# Mutating a nanobody against a DUF2141 domain

The surface covered by this nanobody combined a stretch of beta strands with neighbouring loops, mixing aromatic rings, glycines and charged side chains. It belonged to a DUF2141 domain-containing protein from Alphaproteobacteria.

Target sequence: MPCFKTAASAALVGLSPLAAQAAPLTFTLDGVEARGGKLYIGVQTEAQFMKDGGIAGEIVDAPAAGSQTFTFDVPEGRYSVSAWHDDNGNGVFDRAESGRPIDGWAMINGANLRGEPTFADVSVDVPAGGVSVSETLIYPIK

Starting nanobody: QVQLQESGGGLVQAGGSLRLSCAASGSTSNIISMGWYRQAPGKQREFVAISTDDKTRYAGSVKGRFTISRDNAKNTVYLQMNSLEPEDTAVYYCNVNVFFSEYWGQGTQVTVSA

A model of the two together, with the target as the first chain:
């Protein structure tokens, strides 16, 4: 029971640390194929979007086919949630010369993108009570 | 943002050795891969070596002569280049991947004289 660093709370009661510091962001990724390699999940703030690996994430070696669910404890705020299936294991998000993705990918709310994503397009608010979101992994034709 | 600082290039005679370094700074959490590419004059940039958290990979032309390694505490990748030949002459670029984002160094010149 890693109950931590919470100072004595006055009128609010003892659950303030979780409500004040973090909220659950639950992401369900559907359509995973058993292709080997690694599946990367990333949660990014606006400042991090398309610039670094994010505030939270997960790596799944040789993911099983089907749906996978991930829960991240993040501060209340707005985040993008993305997936990348690096099926050849080279550690590089593979793209064709046109810039079109070759590796499997997903971004929350990304199914209707008509161009380069903006943070506003692919982000979700995480309130104090948390949020559950889902998206389907896209495997581009190579 | 990730900033990359390369070092270790220079002039060396065939058969010699060089060690390249590339230090990543800035937003370096969750680096997925660090590696090296090279570009000779008039040619396309080509893959040399890459390191992930559990694997290393090499171009066939350098396998057995070059060794990539990482110091994760320093976010630094190294390329030990042994048995250098004139055809290894190129600008060597550090490459770092952080999820969908790819970063490149400014390049360091390696020149191998006969």
């Amino acid at each position: 029971m890693p109950c931590f660093k919470t100072a004595a709370s006055a009128a609010l009661v003892g659950l303030s640390p979780l409500a004040a510091q973090a909220a659950p962001l639950t992401f369900t990724l559907d359509g995973v194929e058993a292709r080997g390699g690694k599946l990367y999940i990333g949660v990014q703030t606006e400042a991090q979007f398309m610039k670094d690996g994010g505030i939270a994430g997960e790596i799944v070696d040789a993911p099983a086919a089907g749906s996978q669910t991930f829960t991240f404890d993040v501060p209340e705020g707005r985040y993008s949630v993305s997936a990348w299936h690096d099926d050849n294991g080279n550690g590089v998000f593979d793209r064709a010369e046109s810039g079109r993705p070759i590796d499997g990918w997903a971004m929350i709310n990304g199914a209707n993108l008509r161009g380069e994503p903006t943070f506003a397009d692919v982000s979700v608010d995480v309130p104090a009570g948390g949020v559950s979101v889902s998206e389907t992994l896209i495997y581009p034709i190579k | 943002q990730v900033q990359l600082q390369e070092s270790g290039g220079g002039l060396v005679q065939a058969g010699g050795s060089l060690r390249l370094s590339c230090a990543a700074s800035g937003s370096t959490s969750n680096i997925i891969s660090m590696g090296w590419y090279r570009q000779a004059p008039g040619k396309q940039r080509e893959f040399v070596a890459i390191s992930t958290d559990d694997k290393t990979r090499y171009a066939g032309s350098v396998k057995g002569r070059f060794t990539i390694s990482r110091d994760n505490a320093k976010n630094t990748v190294y390329l030990q280049m042994n048995s250098l030949e004139p055809e290894d002459t190129a600008v060597y670029y550090c490459n770092v991947n952080v999820f969908f984002s790819e970063y490149w160094g400014q390049g360091t010149q390696v020149t191998v004289s006969a």

All structures and binding outcomes here were computed, not measured. Numbering runs sequentially along each chain, not by an antibody scheme. Each round mutated the nanobody's parent sequence, meaning the best design up to that point.

## Round 1: Ser27 to Arg, Ser101 to Arg, Tyr103 to Thr

Ser27 in CDR1 hydrogen-bonded to target Asp52. In CDR3, Ser101 bonded to the backbone of target Met50 and Lys51, and Tyr103 to that of Lys51. In the model, these mutations seemed to hurt binding, and they were dropped. No reliable pose emerged, possibly because the hydrogen bonds along this target loop were disturbed together.

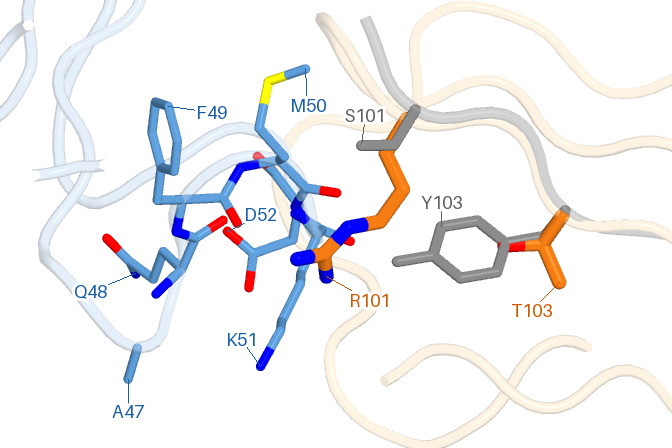
Ser101 to Arg and Tyr103 to Thr overlaid on the parent pose near target Met50, Lys51 and Asp52, with old side chains gray, new ones orange and target residues blue. Here and below, any dashes link polar atoms that lie close in one sampled model; some don't hold up in repeat predictions, and the text doesn't count them.

## Round 2: Ile32 to Tyr, Asp54 to Tyr, Val98 to Ala

Ile32 (CDR1) lay against target Tyr40, Trp84 and Gly91, Asp54 (CDR2) formed a salt bridge with target Lys38, and Val98 (CDR3) touched target Asp52. Predicted binding fell, so the parent sequence stayed. The pose was uncertain, but crowding at position 32 or the loss of Asp54's charge could have contributed.

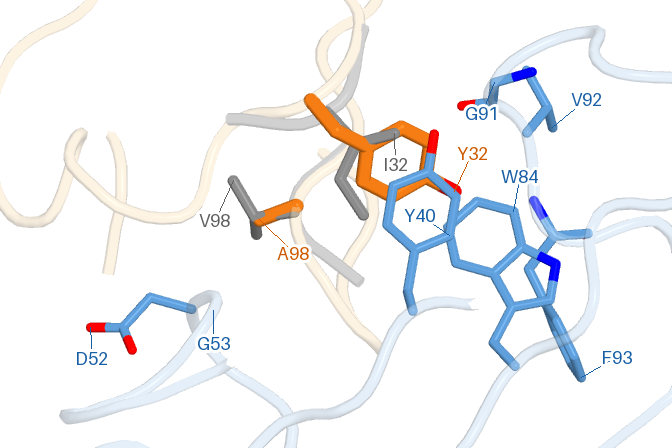
Ile32 to Tyr and Val98 to Ala overlaid on the parent pose near target Tyr40, Asp52 and Trp84.

## Round 3: Asp53 to Gln, Phe99 to Leu, Phe100 to Ile

Asp53 (CDR2) also paired with target Lys38. In CDR3, Phe99 covered target Tyr40 to Gly42 and Ser82 to Trp84, while Phe100 met target Met50, Ser82, Trp84, Phe93 and Met107. Modelled engagement was reduced, and the variant was discarded. It had no dependable pose, and with a charge and both rings removed at once, the cause was unclear.

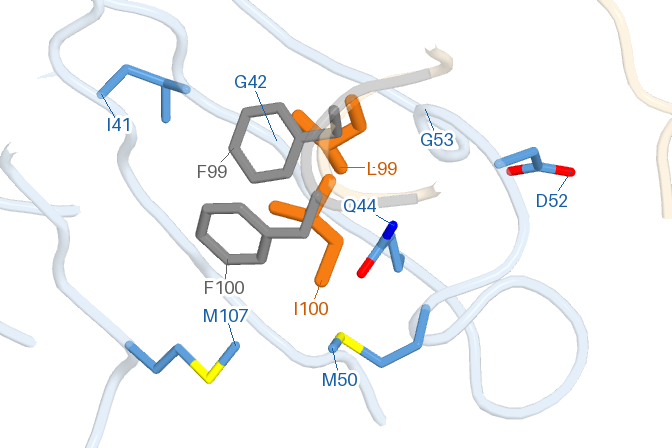
Phe99 to Leu and Phe100 to Ile overlaid on the parent pose near target Ile41, Gly42 and Met50.

## Round 4: Asn30 to Pro, Ile50 to Phe, Phe99 to Trp

Asn30 (CDR1) touched target Gly53 and bonded to the backbone of target Gly54. Ile50 (CDR2) grazed target Asn90 and Val92, and Phe99 rested on the strands. Next to the parent sequence, the variant was predicted to bind worse and was not kept. Its placement was unresolved. Proline may have strained CDR1, or the larger rings may not have fitted.

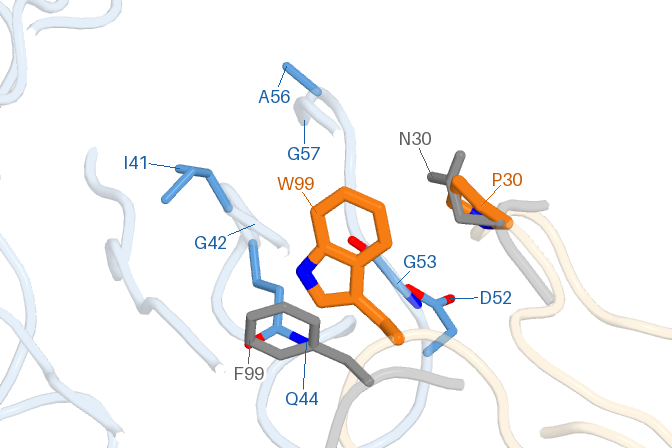
Asn30 to Pro and Phe99 to Trp overlaid on the parent pose near target Ile41, Gly42 and Gly53.

## Round 5: Phe99 to Ile

Here the ring over target Tyr40 to Gly42 and Ser82 to Trp84 was replaced on its own. The mutation seemed to hurt binding in the model and was rejected. No trustworthy pose remained. Target Gly42 has no side chain, so it probably left a flat floor that suited a ring better than branched isoleucine.

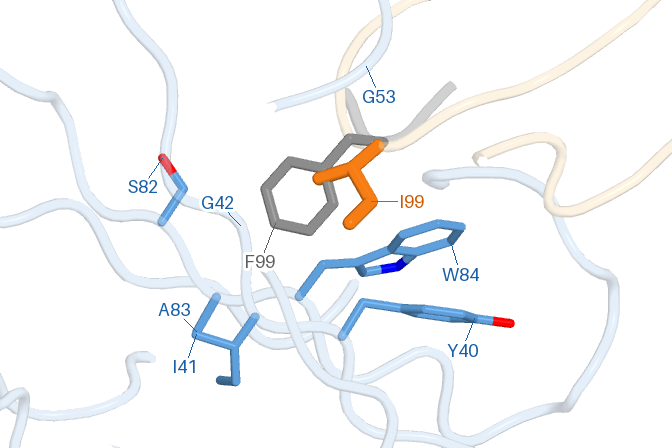
Phe99 to Ile near target Tyr40, Gly42 and Trp84.

## Round 6: Phe100 to Met

This time the ring spanning target Met50, Ser82, Trp84, Phe93 and Met107 was replaced alone. Binding rose, according to the model, and this variant became the parent sequence.

Met100 packed only against target Trp84 and Phe93. The binder also lost Asp53's salt bridge and Phe99's contact with target Ala83, so the contacts did not explain the gain. Perhaps flexible methionine, whose sulfur interacts well with aromatic rings, fitted with less strain.

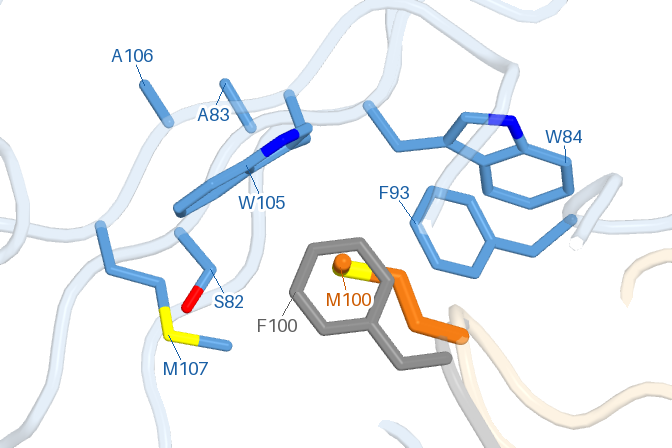
Phe100 to Met near target Trp84, Phe93 and Met107.

## Round 7: Ile32 to Asp, Phe99 to Thr, Ser101 to Phe

Ile32 and Phe99 flanked target Tyr40, while Ser101 bonded to the backbone of target Met50 and touched target Lys51. Computed engagement was greatly reduced, and nothing was carried forward. The model found no convincing pose. Putting a charge and a small polar group on a largely nonpolar patch was plausibly costly.

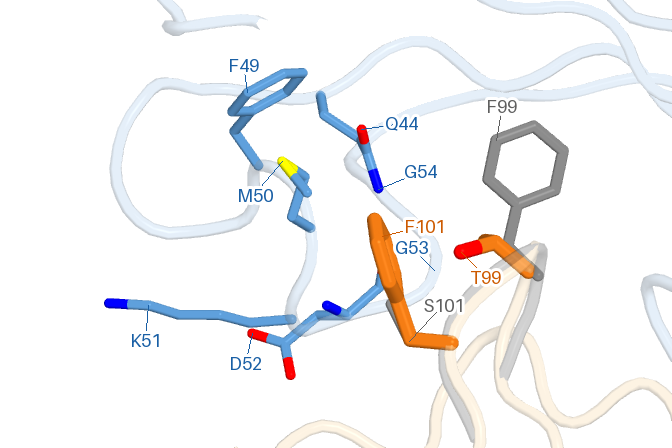
Phe99 to Thr and Ser101 to Phe overlaid on the parent pose near target Met50, Lys51 and Asp52.

## Round 8: Asp53 to Tyr, Met100 to Tyr, Glu102 to Tyr

Asp53 now only brushed target Lys38, Met100 sat against target Trp84 and Phe93, and Glu102 (CDR3) grazed target Val92. This variant was expected to bind far worse than the parent sequence, which was retained. With no settled pose, excess bulk was only a guess at the cause.

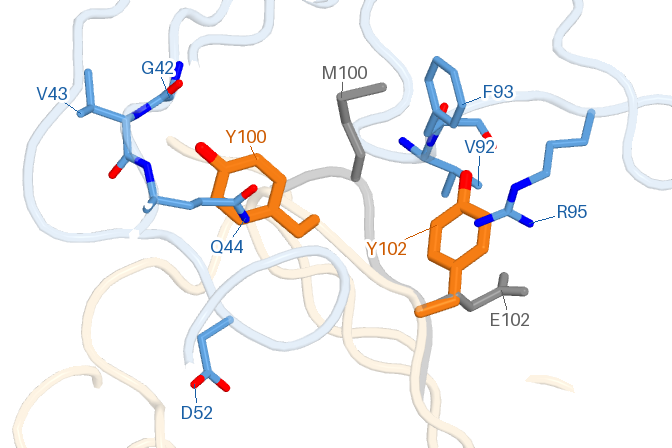
Met100 to Tyr and Glu102 to Tyr overlaid on the parent pose near target Val92, Phe93 and Arg95.

## Round 9: Ser33 to Leu

Ser33 in CDR1 nestled against target Gly91 and hydrogen-bonded to its backbone. This single mutation seemed to hurt predicted binding badly and was dropped. The complex could not be modelled with confidence. Leucine lacks a hydroxyl and is much larger, so it probably both broke the bond and crowded the target loop.

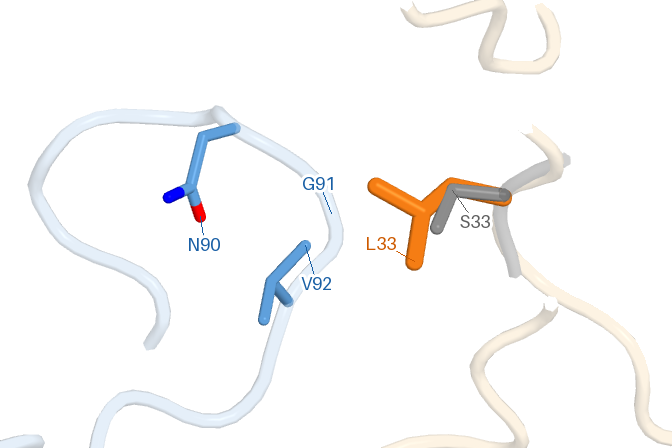
Ser33 to Leu overlaid on the parent pose near target Asn90, Gly91 and Val92.

## Round 10: Thr52 to Ser, Val98 to Ile, Met100 to Phe

Thr52 (CDR2) skimmed target Gly89 to Gly91, Val98 touched target Asp52, and Met100 met target Trp84 and Phe93. Binding dropped steeply in the model, leaving the parent sequence in place. No firm pose appeared. Undoing round 6 likely contributed, but the starting design had a defined pose with Phe100, so the other mutations probably mattered too.

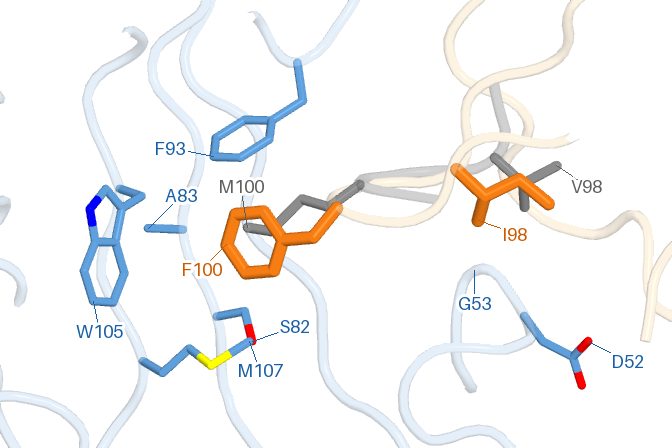
Val98 to Ile and Met100 to Phe near target Asp52, Phe93 and Trp105.

## Round 11: Ser33 to Gly, Met100 to Phe, Ser101 to Asp

Ser33 and Ser101 bonded to the backbone of target Gly91 and Met50, respectively, and Met100 lay against target Trp84 and Phe93. Predicted engagement was much reduced, and the variant was set aside. Its pose was unreliable. Glycine could not have crowded the loop as leucine might, which hinted that Ser33's hydroxyl mattered, although the accompanying mutations blurred that inference.

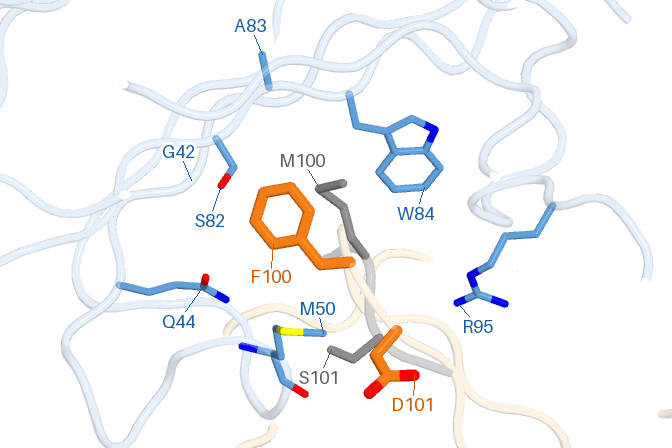
Met100 to Phe and Ser101 to Asp overlaid on the parent pose near target Met50, Trp84 and Arg95.

## Round 12: Ser101 to Asn, Glu102 to Gln

Ser101 bonded to target Met50 and touched target Lys51, while Glu102 had slight contact with target Val92. The variant was predicted to bind about as well as the parent sequence, which stayed. Asn101 packed against Met50 without the hydrogen bond, and Gln102 rested more fully on Val92. The new packing may have offset what was lost.

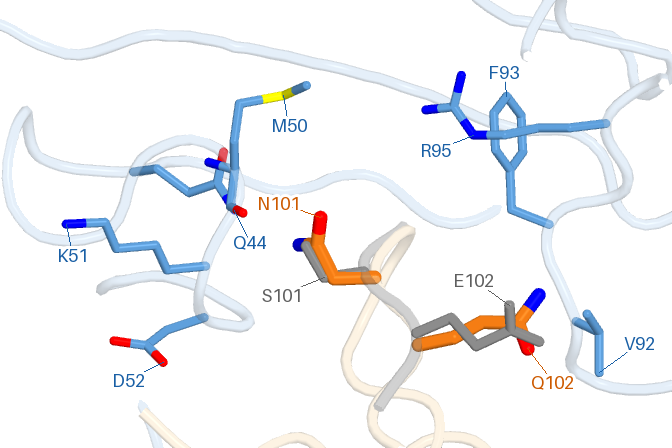
Ser101 to Asn and Glu102 to Gln near target Met50, Lys51 and Val92.

## Round 13: Ile32 to Val, Asp53 to Gly

Ile32 contacted target Tyr40, Trp84 and Gly91, and Asp53 lay at the fringe of target Lys38. In the model, the pair seemed to hurt binding severely, and it was rejected. No credible pose resulted, and the modest contacts at stake hardly explained so large a loss. Glycine may have loosened CDR2.

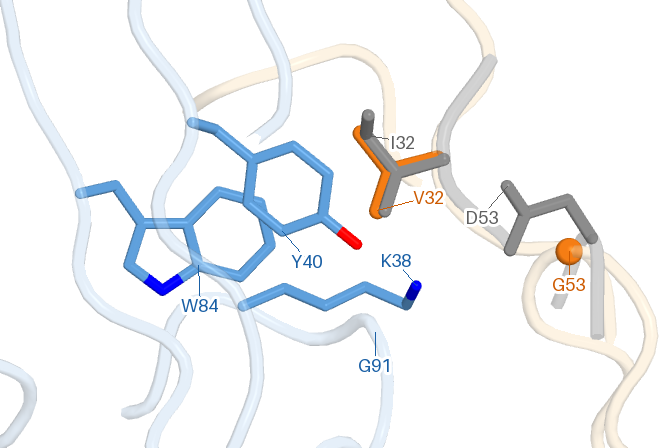
Ile32 to Val and Asp53 to Gly overlaid on the parent pose near target Lys38, Tyr40 and Trp84.

## Round 14: Lys55 to Gly, Ser101 to Asn, Glu102 to Gln

Lys55 (CDR2) just reached target Gly89, Ser101 held target Met50 and Lys51, and Glu102 grazed target Val92. Modelled binding rose, and all three mutations entered the parent sequence.

Asn101 packed against target Met50 and Lys51, Gln102 brushed target Val92 and Phe93, and Gly55 made no stable contact. Since the CDR3 pair alone had been neutral in round 12, Gly55 appeared to make the difference in this background. It may have eased the CDR2 turn or removed a positive charge from the neighbourhood of target Lys38.

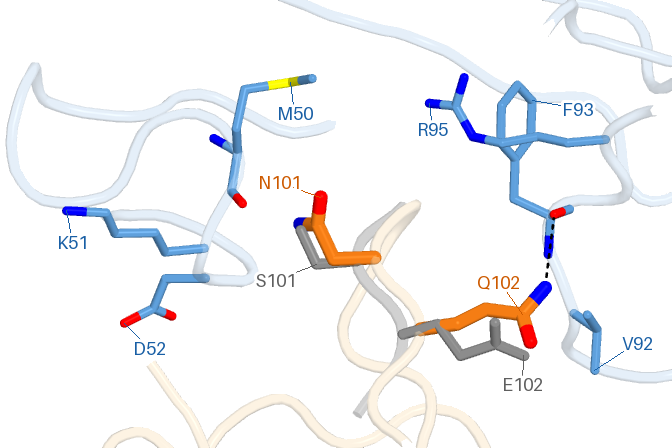
Ser101 to Asn and Glu102 to Gln near target Met50, Lys51 and Val92.

## Round 15: Asn30 to Gly, Ile32 to Val

In this parent sequence, Asn30 leaned on target Gly53, and Ile32 on target Tyr40 and Gly91. Computed engagement improved, and both mutations were carried forward.

Val32 kept the same partners, while Gly30 only skimmed Gly53. No added contact explained the gain, though a slimmer CDR1 may have settled more easily. Valine's presence here also pointed toward Asp53 to Gly as the problem in round 13, albeit in a different background.

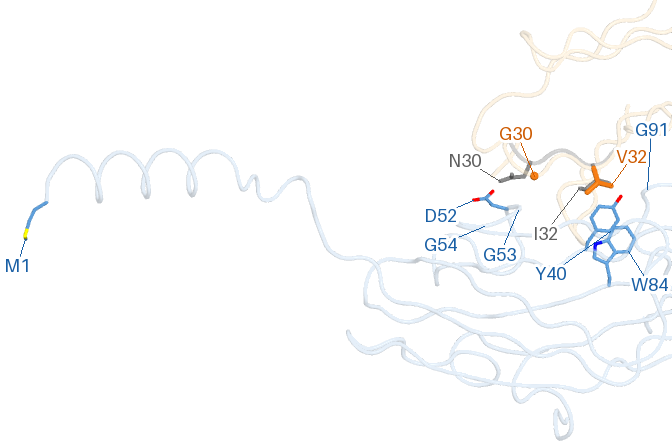
Asn30 to Gly and Ile32 to Val near target Tyr40, Gly53 and Gly91.

## Round 16: Val32 to Ile, Phe99 to Ile

Val32 touched target Tyr40 and Gly91, and Phe99 covered target Tyr40 to Gly42, Ser82 and Trp84. Next to the parent sequence, the variant was predicted to bind far worse and was discarded. The pose became uncertain. Earlier parents had accommodated Ile32, whereas Ile99 alone had been unfavorable in round 5, making the missing ring the likelier cause.

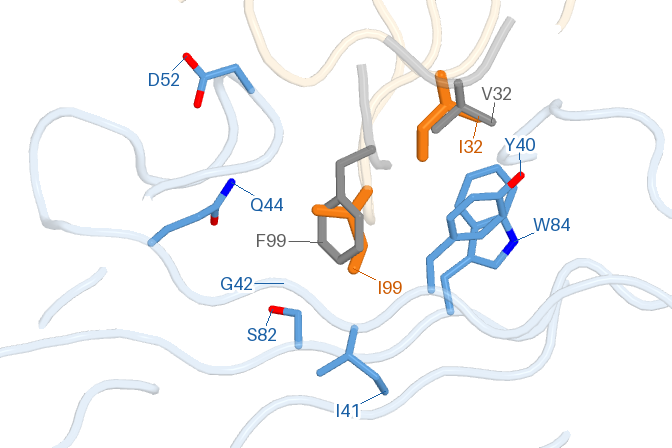
Val32 to Ile and Phe99 to Ile near target Tyr40, Gly42 and Trp84.

## Round 17: Ser29 to Ala, Met100 to Phe

Ser29 (CDR1) lightly touched target Gly53, and Met100 packed against target Trp84 and Phe93. These mutations seemed to hurt binding in the model, so the parent sequence stood.

Ala29 had no lasting contact. Phe100 left Trp84 but met target Met50, Ser82, Ala83, Phe93, Trp105 and Met107, with a backbone hydrogen bond to target Arg95. Phe99 regained target Ala83, and Asn101 traded packing on target Met50 for a bond to its backbone. As in round 6, broader contact did not mean a better prediction, although Ala29 may have shared responsibility.

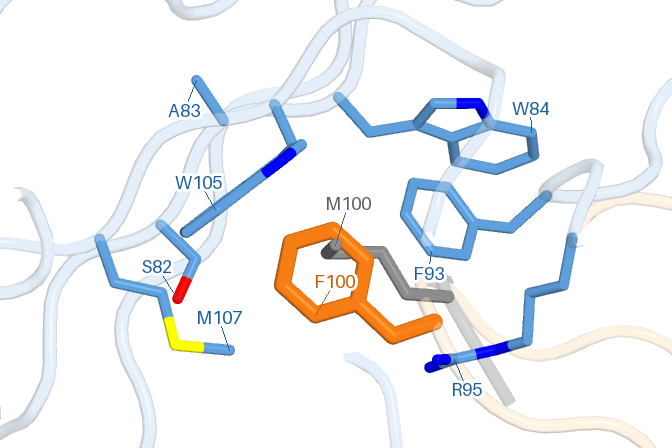
Met100 to Phe near target Trp84, Phe93 and Trp105.

## The final design and what the target wants

The best design came from round 15, carrying Gly30, Val32, Gly55, Met100, Asn101 and Gln102. It had a confidently modelled interface and was predicted to bind far better than the starting nanobody.

Final nanobody: QVQLQESGGGLVQAGGSLRLSCAASGSTSGIVSMGWYRQAPGKQREFVAISTDDGTRYAGSVKGRFTISRDNAKNTVYLQMNSLEPEDTAVYYCNVNVFMNQYWGQGTQVTVSA

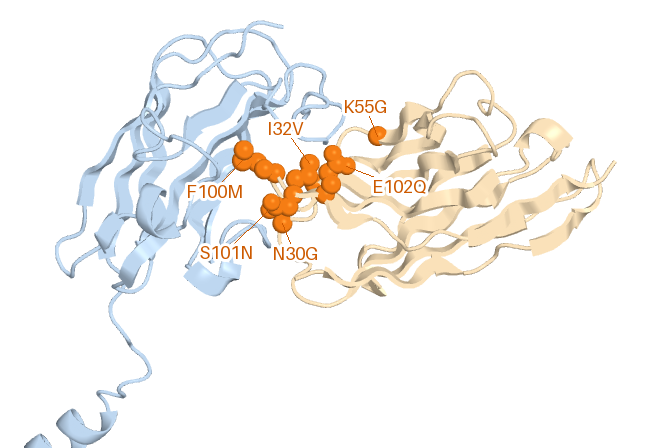
The whole final complex, with the target pale blue, the binder pale orange and side chains that differ from the start as orange spheres.

At the centre, the predictions favored binder Phe99 on the strands around target Gly42, flexible Met100 against target Trp84 and Phe93, and small, polar Ser33 bonded to target Gly91. Each had support from a single mutation. A compact hydrophobic residue at binder position 32 suited target Tyr40.

Around that core, binder Asp54 paired with target Lys38 despite lying near target Asp61, and binder Arg57 bonded to the backbone of target Asn88 and Gly89. Binder Ser27, Val98, Asn101 and Tyr103 held the target loop from Met50 to Asp52, with serine or asparagine acceptable at 101. Glycine was accommodated at binder positions 30 and 55.

The predictions argued most clearly against replacing Phe99, putting leucine at position 33 or restoring Phe100. Replacing Asp53 and adding bulky residues at the edges also looked risky, though these were only tried in combinations.